# Substitutions in a nanobody modelled against an IS110 family transposase

Target, an IS110 family transposase from Mycobacteriales (possibly a single domain): MALRQRVWIGIDVGKASHHVCVVDDRGKPCWAGKIGNDQRSIESVIDRARETAIELRWAIDLTSPLAALLITTLLAASEQVDVPRIFRSRFG

Starting binder, a 116-residue nanobody: EVQLVESGGGQVETGGSLRLSCQASGSISSLFRIAWFRQRPGKEREFVATILIKTGTITYGSSVKGRFTISRDNAKSTVYLQMNSLKPEDTAVYYCYAKGRYYSSWGQGTQVTVSS

Co-folded model of the target and the binder:
């Protein structure tokens, strides 16, 4: 699998686990999977995403109380966390 | 947090060679990734060459593979890009990039101009 310039990582937040979907700039799926809602699992998916592309854009519903550990872990790693694309296009 | 300064850019004729250097303000051996990017006129920034530090894995952009070589000297905290067989489409601002676990750093960029 070739290293990409940029990928978008969408996360469907859950209580015990999250569903992760990684797509390139054309919207083509790179990989998807389920991760546990725990520090180790989240750090592991960050590492895998970092090996997939140079630039990572994480799209997560920031209002979900179930995403607290996920968001905190991403921000501590200085990852760029964005609102879903629909909301960004309406604001920009 | 590592600061990066590029040098070695300039003007060269088609078919020529240039060597870019990137001086880091601290150790590069503990980083996650070091890389060169470029931004061609009117285009988005794109990766040119990258090293995953832990494994030593090197990846090149398809348009430069076989012509460019990324390397490093950890003792000097320096990253290099050897550019051979240069073409006009290689004209761009070239950026050094470092990714640590907790930060990303970009250099200021150095201009490379390839004339026909």

The target site comprised a helical surface bearing Arg50, loop residues Leu3, Gln5 and Ile54, strand residues Arg6 and Glu55, and the helix-to-loop stretch from Ala76 to Gln80. Numbering is sequential along each chain and follows no antibody scheme. All structures were computed, and the effect of each substitution was inferred from the predicted interface, not measured.

Initially, binder Arg33, Phe37, Phe47 and Thr50 surrounded target Ile54, while the binder's CDR3 loop reached target Arg50, Ser78 and Glu79. Each round modified the best design so far, termed the incumbent.

## Round 1: Tyr102 to Leu

Changing Tyr102 to Leu in CDR3 reduced predicted binding. The tyrosine's backbone had hydrogen-bonded to target Ser78, whereas the variant could not be placed reliably. Leucine has the same backbone groups, so the ring may have helped position the loop. The starting design remained the incumbent.

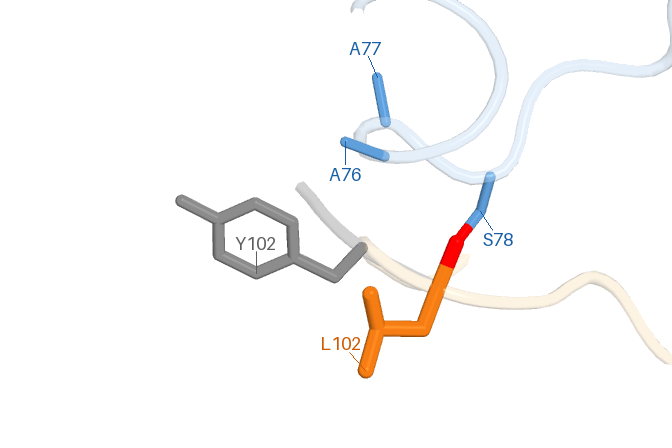
Tyr102 to Leu near target Ala76, Ala77 and Ser78, with the old side chain gray, the new one orange and target residues blue. Throughout, dashed lines are the polar contacts of just the one model drawn; the text goes by what most predictions agree on, which may be fewer bonds.

## Round 2: Gly100 to Ala and Ser104 to Arg

With Gly100 to Ala and Ser104 to Arg, both in CDR3, predicted binding was essentially unchanged. Gly100 had grazed target Arg50, and the alanine formed a backbone hydrogen bond to it. Ser104 had lacked a consistent partner, and the longer arginine only brushed target Ser78. These contacts brought no net benefit, and the pair was not retained.

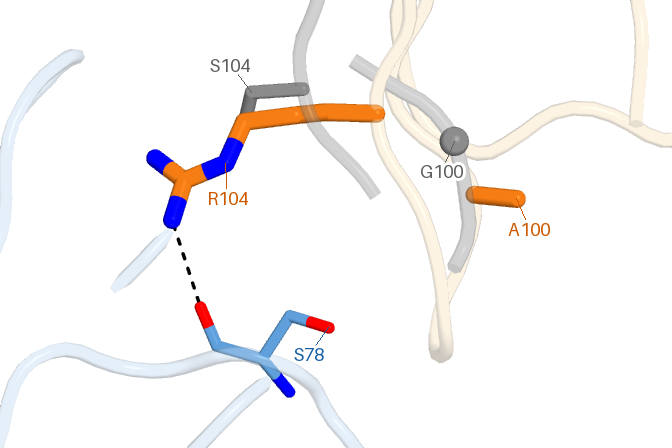
Gly100 to Ala and Ser104 to Arg, shown with target Ser78.

## Round 3: Arg33 to Asn

The CDR1 substitution Arg33 to Asn was predicted to destabilize the complex. Arginine had lain against target Leu3 and Ile54 and hydrogen-bonded to the backbone of target Arg50. The variant yielded no dependable model, plausibly because asparagine lacks arginine's combination of a long nonpolar stem and a charged tip. Arg33 was kept.

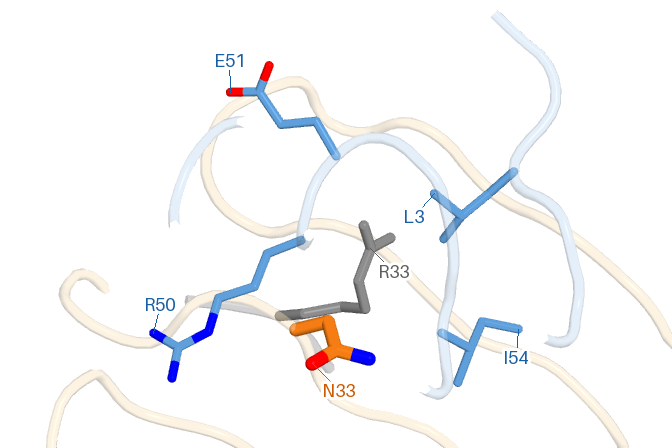
Arg33 to Asn, shown with target Leu3, Arg50, Glu51 and Ile54.

## Round 4: Arg101 to Ser and Tyr102 to Ser

The variant carrying Arg101 to Ser and Tyr102 to Ser scored below the incumbent. The original CDR3 residues had made backbone hydrogen bonds to target Arg50 and Ser78, respectively, but the variant's position was uncertain. Removing two large neighboring side chains may have loosened the loop, although their contributions could not be separated. Both substitutions were discarded.

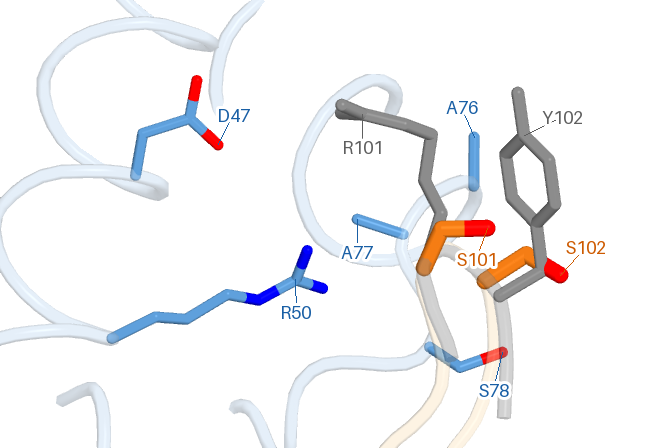
Arg101 to Ser and Tyr102 to Ser, shown with target Asp47, Arg50, Ala76, Ala77 and Ser78.

## Round 5: Lys99 to Arg and Gly100 to Ala

Combining Lys99 to Arg with Gly100 to Ala in CDR3 strengthened the modelled interaction. Like lysine, Arg99 formed a salt bridge with target Glu79 and rested against target Arg50 despite their shared positive charge. Ala100, like glycine, met Arg50 only lightly. These unchanged contacts did not explain the gain, though arginine's flat guanidinium group can stack on another arginine and offers more hydrogen-bond donors. The double variant became the incumbent.

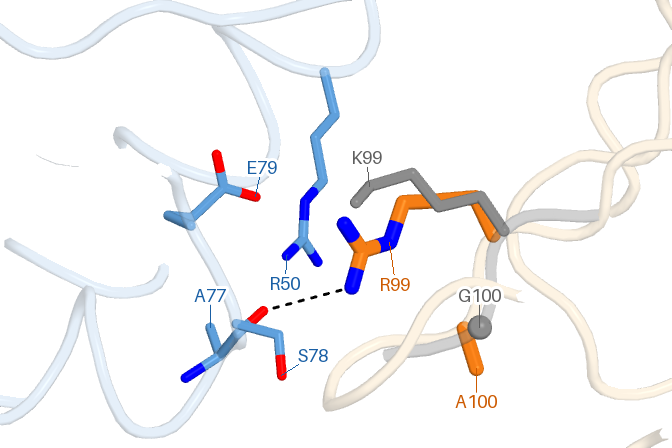
Lys99 to Arg and Gly100 to Ala, shown with target Arg50, Ala77, Ser78 and Glu79.

## Round 6: Arg99 to Tyr

Arg99 to Tyr had a strongly negative predicted effect. No reliable binding arrangement emerged. Tyrosine can stack against arginine and would remove the like-charge pairing with target Arg50, but it cannot supply the salt bridge to target Glu79. That loss, or the ring's different shape, probably outweighed any benefit. Arg99 stayed.

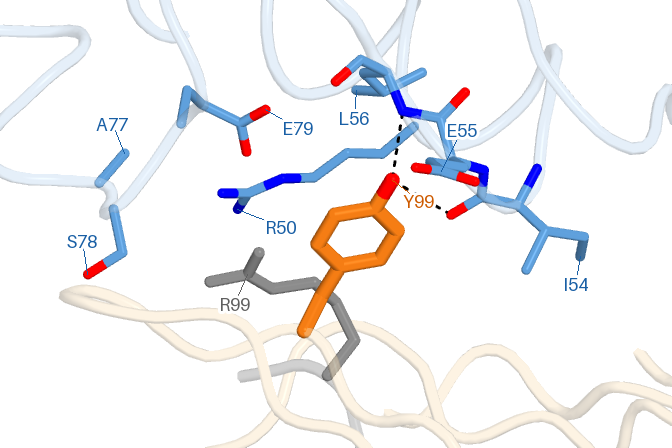
Arg99 to Tyr, shown with target Arg50, Ile54, Glu55, Leu56, Ala77, Ser78 and Glu79.

## Round 7: Leu52 to Gln and Tyr103 to Pro

Leu52 to Gln in CDR2, together with Tyr103 to Pro in CDR3, sharply reduced predicted binding. The original residues had made only marginal contact with target Glu51 and Ser78, respectively, yet the variant could not be docked with confidence. Proline restricts the backbone and removes an amide hydrogen, so it may have distorted CDR3, but the glutamine could also have contributed. Neither was carried forward.

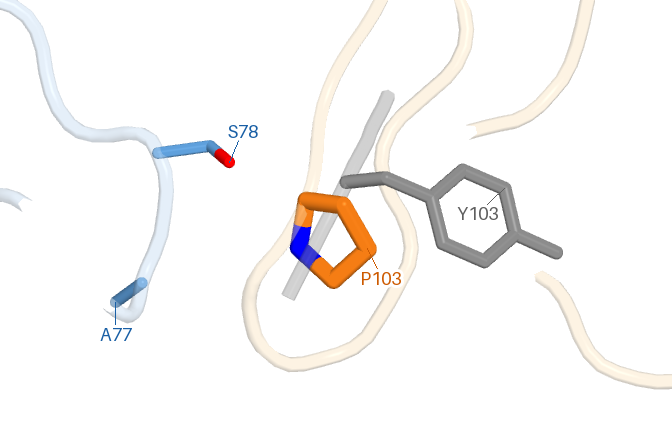
Tyr103 to Pro, shown with target Ala77 and Ser78.

## Round 8: Tyr103 to Phe and Ser104 to Arg

The CDR3 pair Tyr103 to Phe and Ser104 to Arg scored far above the incumbent and replaced it. Phe103 lightly touched target Ala77 as well as Ser78, which the tyrosine had already skimmed. Unlike serine, Arg104 reached the backbone of target Ser78 and hydrogen-bonded to it.

Other contacts appeared too. Binder Arg99 bonded to the same Ser78 backbone, binder Arg101 formed a salt bridge with target Glu43, and framework Phe37 packed against target Glu55. The whole interface seemed to have settled more closely. Arg104 had brought no evident gain in round 2, so any benefit probably depended on its neighbors, such as Arg99 or Phe103.

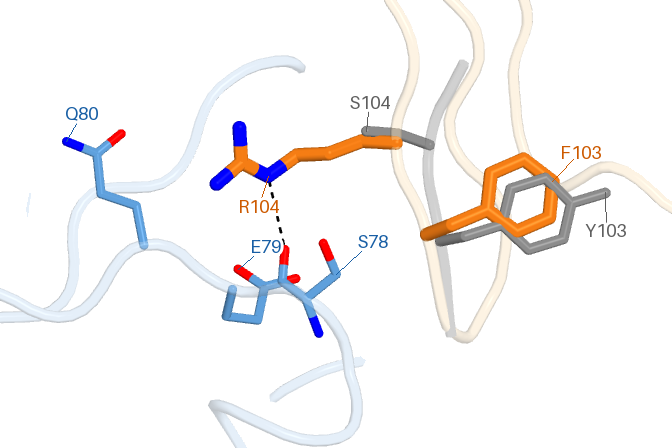
Ser104 to Arg and Tyr103 to Phe, shown with target Ser78, Glu79 and Gln80.

## Round 9: Phe103 to Tyr and Arg104 to Asn

The modelled interaction became much weaker with Phe103 to Tyr and Arg104 to Asn. Tyr103 skimmed target Ser78 but no longer Ala77, and the shorter Asn104 found no lasting partner in place of the Ser78 backbone. The bond from binder Arg99 to that backbone also disappeared, as did the packing of binder Phe37 on target Glu55. Much of the preceding rearrangement was thus undone, and the incumbent stood.

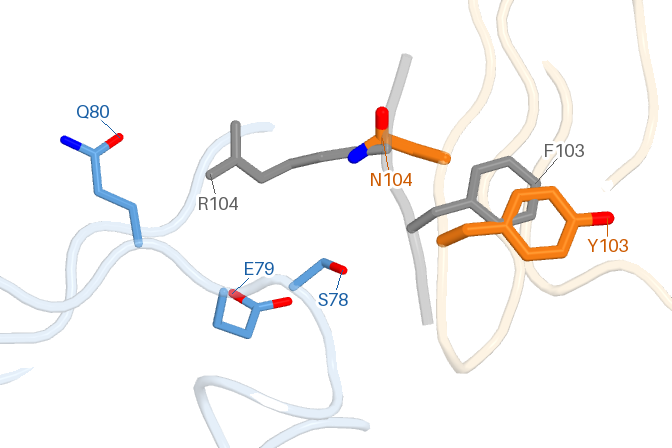
Arg104 to Asn and Phe103 to Tyr, shown with target Ser78, Glu79 and Gln80.

## Round 10: Thr50 to Ser and Tyr102 to Phe

Thr50 to Ser in CDR2 and Tyr102 to Phe in CDR3 were together predicted to destabilize the complex greatly. Threonine had packed against target Ile54, whereas serine, lacking its methyl group, only grazed Ile54 and Leu3. Tyr102 had loosely contacted target Ala76 to Ser78, and Phe102 made a backbone hydrogen bond to Ser78.

Binder Phe37 and Phe47 lost their packing on target Glu55 and Gln5, respectively, and binder Arg99 lost its bond to target Ser78. Either small deletion might have shifted the fit. The pair was dropped.

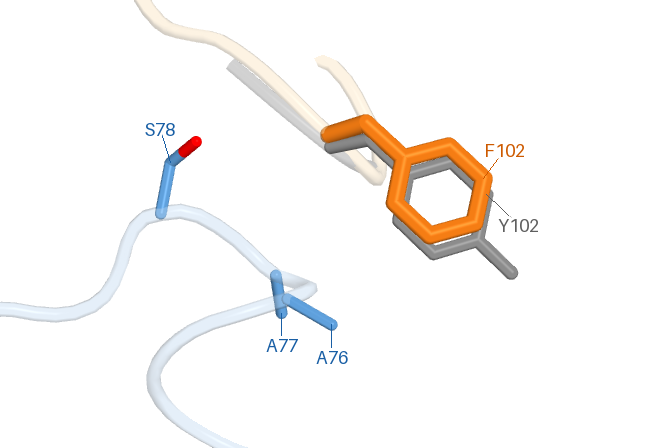
Tyr102 to Phe, shown with target Ala76, Ala77 and Ser78.

## Round 11: Arg101 to His and Arg104 to Trp

Predicted binding fell steeply with Arg101 to His and Arg104 to Trp. His101 kept the backbone hydrogen bond to target Arg50 and added another bond to it, but lost the arginine's salt bridges to target Glu43 and Asp47. Trp104 merely brushed target Ser78 instead of bonding to its backbone. Packing of binder Phe37 on target Glu55 and of binder Arg99 on target Arg50 also lapsed. The rings apparently could not replace these long, charged donors, and both arginines were retained.

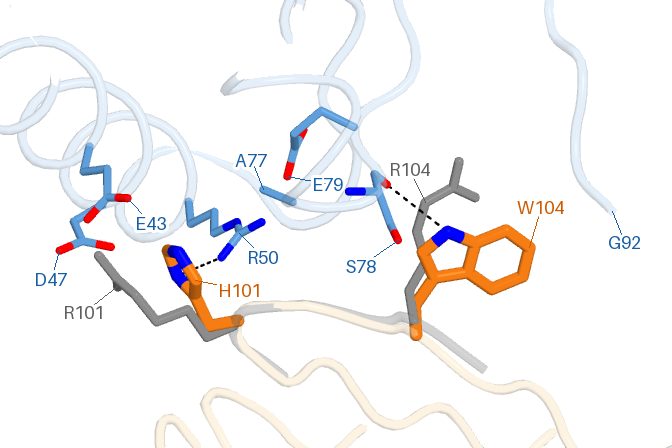
Arg101 to His and Arg104 to Trp, shown with target Glu43, Asp47, Arg50, Ala77, Ser78, Glu79 and Gly92.

## Round 12: Arg33 to Tyr and Thr59 to Met

A variant with Arg33 to Tyr in CDR1 and Thr59 to Met in CDR2 scored well below the incumbent. Both original residues had packed against target Leu3, with Arg33 also contacting Ile54 and the Arg50 backbone. No trustworthy complex was obtained. The rigid ring or the longer methionine may have fitted poorly around Leu3, and neither was adopted.

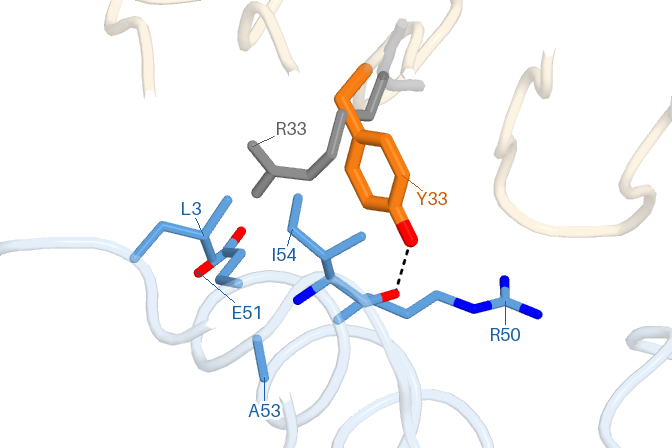
Arg33 to Tyr, shown with target Leu3, Arg50, Glu51, Ala53 and Ile54.

## Round 13: Phe103 to Trp

Phe103 to Trp had no appreciable predicted effect. Tryptophan maintained the faint contact with target Ser78 but not that with Ala77. This peripheral position appeared to have room for a larger ring without profiting from it, and Phe103 was kept.

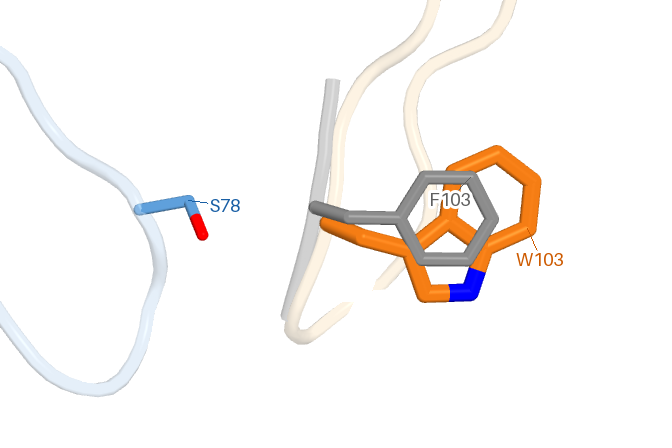
Phe103 to Trp, shown with target Ser78.

## Round 14: Phe32 to Tyr

Phe32 to Tyr in CDR1 improved predicted binding, and the variant became the incumbent. Phenylalanine had packed against target Arg50 and Glu51, while tyrosine packed against Arg50 alone. Binder Arg33 also lost its hydrogen bond to the Arg50 backbone, so the contacts did not account for the improvement. A hydroxyl-bearing ring may simply have suited this charged surface better.

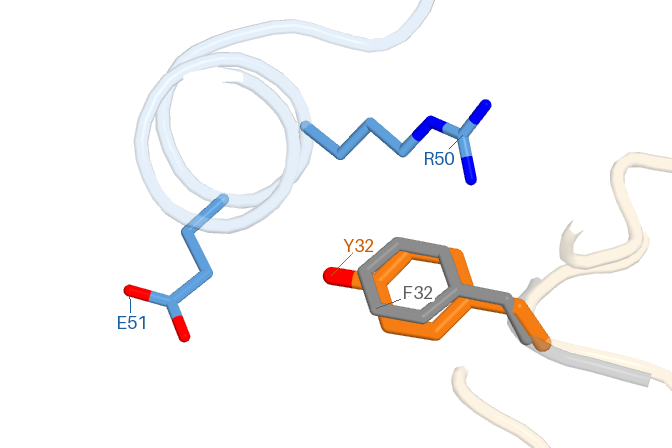
Phe32 to Tyr, shown with target Arg50 and Glu51.

## Round 15: Tyr32 to Ile and Arg101 to His

The predicted effect of Tyr32 to Ile with Arg101 to His was markedly negative. Ile32 made no consistent target contact, whereas the tyrosine ring had lain against target Arg50. His101 again hydrogen-bonded to Arg50 but gave up the salt bridges to target Glu43 and Asp47. Both losses were plausible causes, and the incumbent was unchanged.

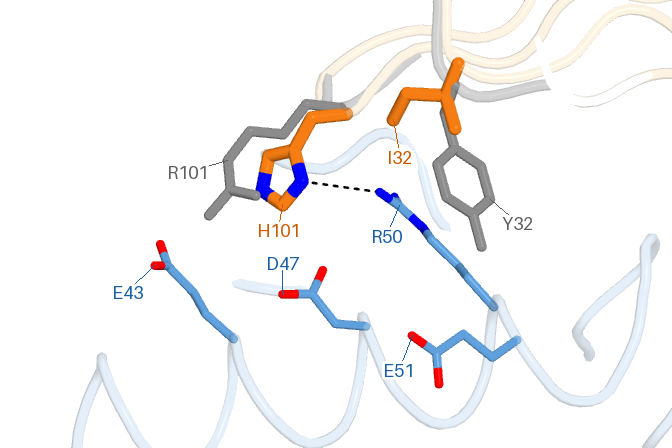
Arg101 to His and Tyr32 to Ile, shown with target Glu43, Asp47, Arg50 and Glu51.

## Round 16: Arg99 to Lys

Returning Arg99 to Lys greatly weakened the modelled interaction. Arginine had packed against target Arg50, paired with Glu79 and hydrogen-bonded to the backbones of Ala77 and Ser78. The lysine variant had no well-defined placement. Because charge was conserved, this single substitution suggested that the guanidinium group's shape and multiple donors mattered in this background. Arg99 was retained.

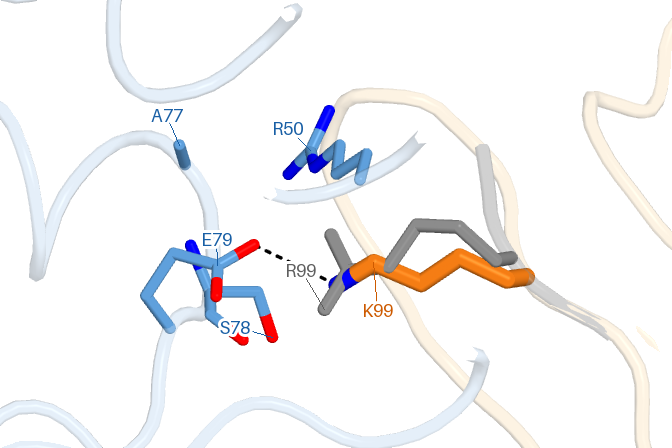
Arg99 to Lys, shown with target Arg50, Ala77, Ser78 and Glu79.

## Final design

The best design was that of round 14, carrying Phe32 to Tyr, Lys99 to Arg, Gly100 to Ala, Tyr103 to Phe and Ser104 to Arg. It scored far above the starting nanobody, and its interface was predicted with confidence.

Final binder: EVQLVESGGGQVETGGSLRLSCQASGSISSLYRIAWFRQRPGKEREFVATILIKTGTITYGSSVKGRFTISRDNAKSTVYLQMNSLKPEDTAVYYCYARARYFRSWGQGTQVTVSS

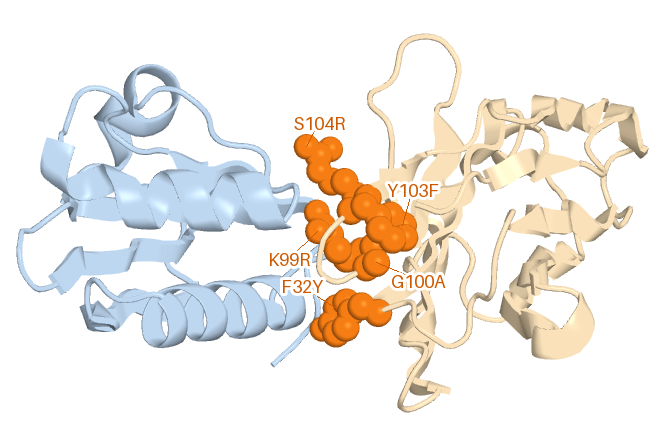
The final complex, with the target pale blue, the binder pale orange and side chains that differ from the start as orange spheres.

## What the predictions favored

The predictions favored three CDR3 arginines. Binder Arg99 engaged target Glu79 and the Ala77 and Ser78 backbones, Arg101 paired with target Glu43 and Asp47, and Arg104 bonded to the target Ser78 backbone. The evidence was most direct at position 99, where neither lysine nor tyrosine sufficed, since positions 101 and 104 were changed only in pairs.

At binder position 32, the models preferred tyrosine against target Arg50. They also favored keeping Tyr102 and accepted either Phe or Trp at 103. The separate contribution of Ala100 remained unresolved.

Target Leu3 and Ile54 formed a nonpolar patch covered by binder Arg33, Phe37, Phe47, Thr50, Thr59 and Tyr97. Alongside it, binder Glu44 paired with target Arg6, and the backbones of binder Arg45 and Phe47 bonded to target Gln5, although these framework residues were never varied.

The predictions argued against Asn at binder position 33 and Leu at 102. Less directly, they disfavored Tyr at 33, Ile at 32, Pro at 103, trimming Thr50, and exchanging Arg101 or Arg104 for shorter or aromatic side chains.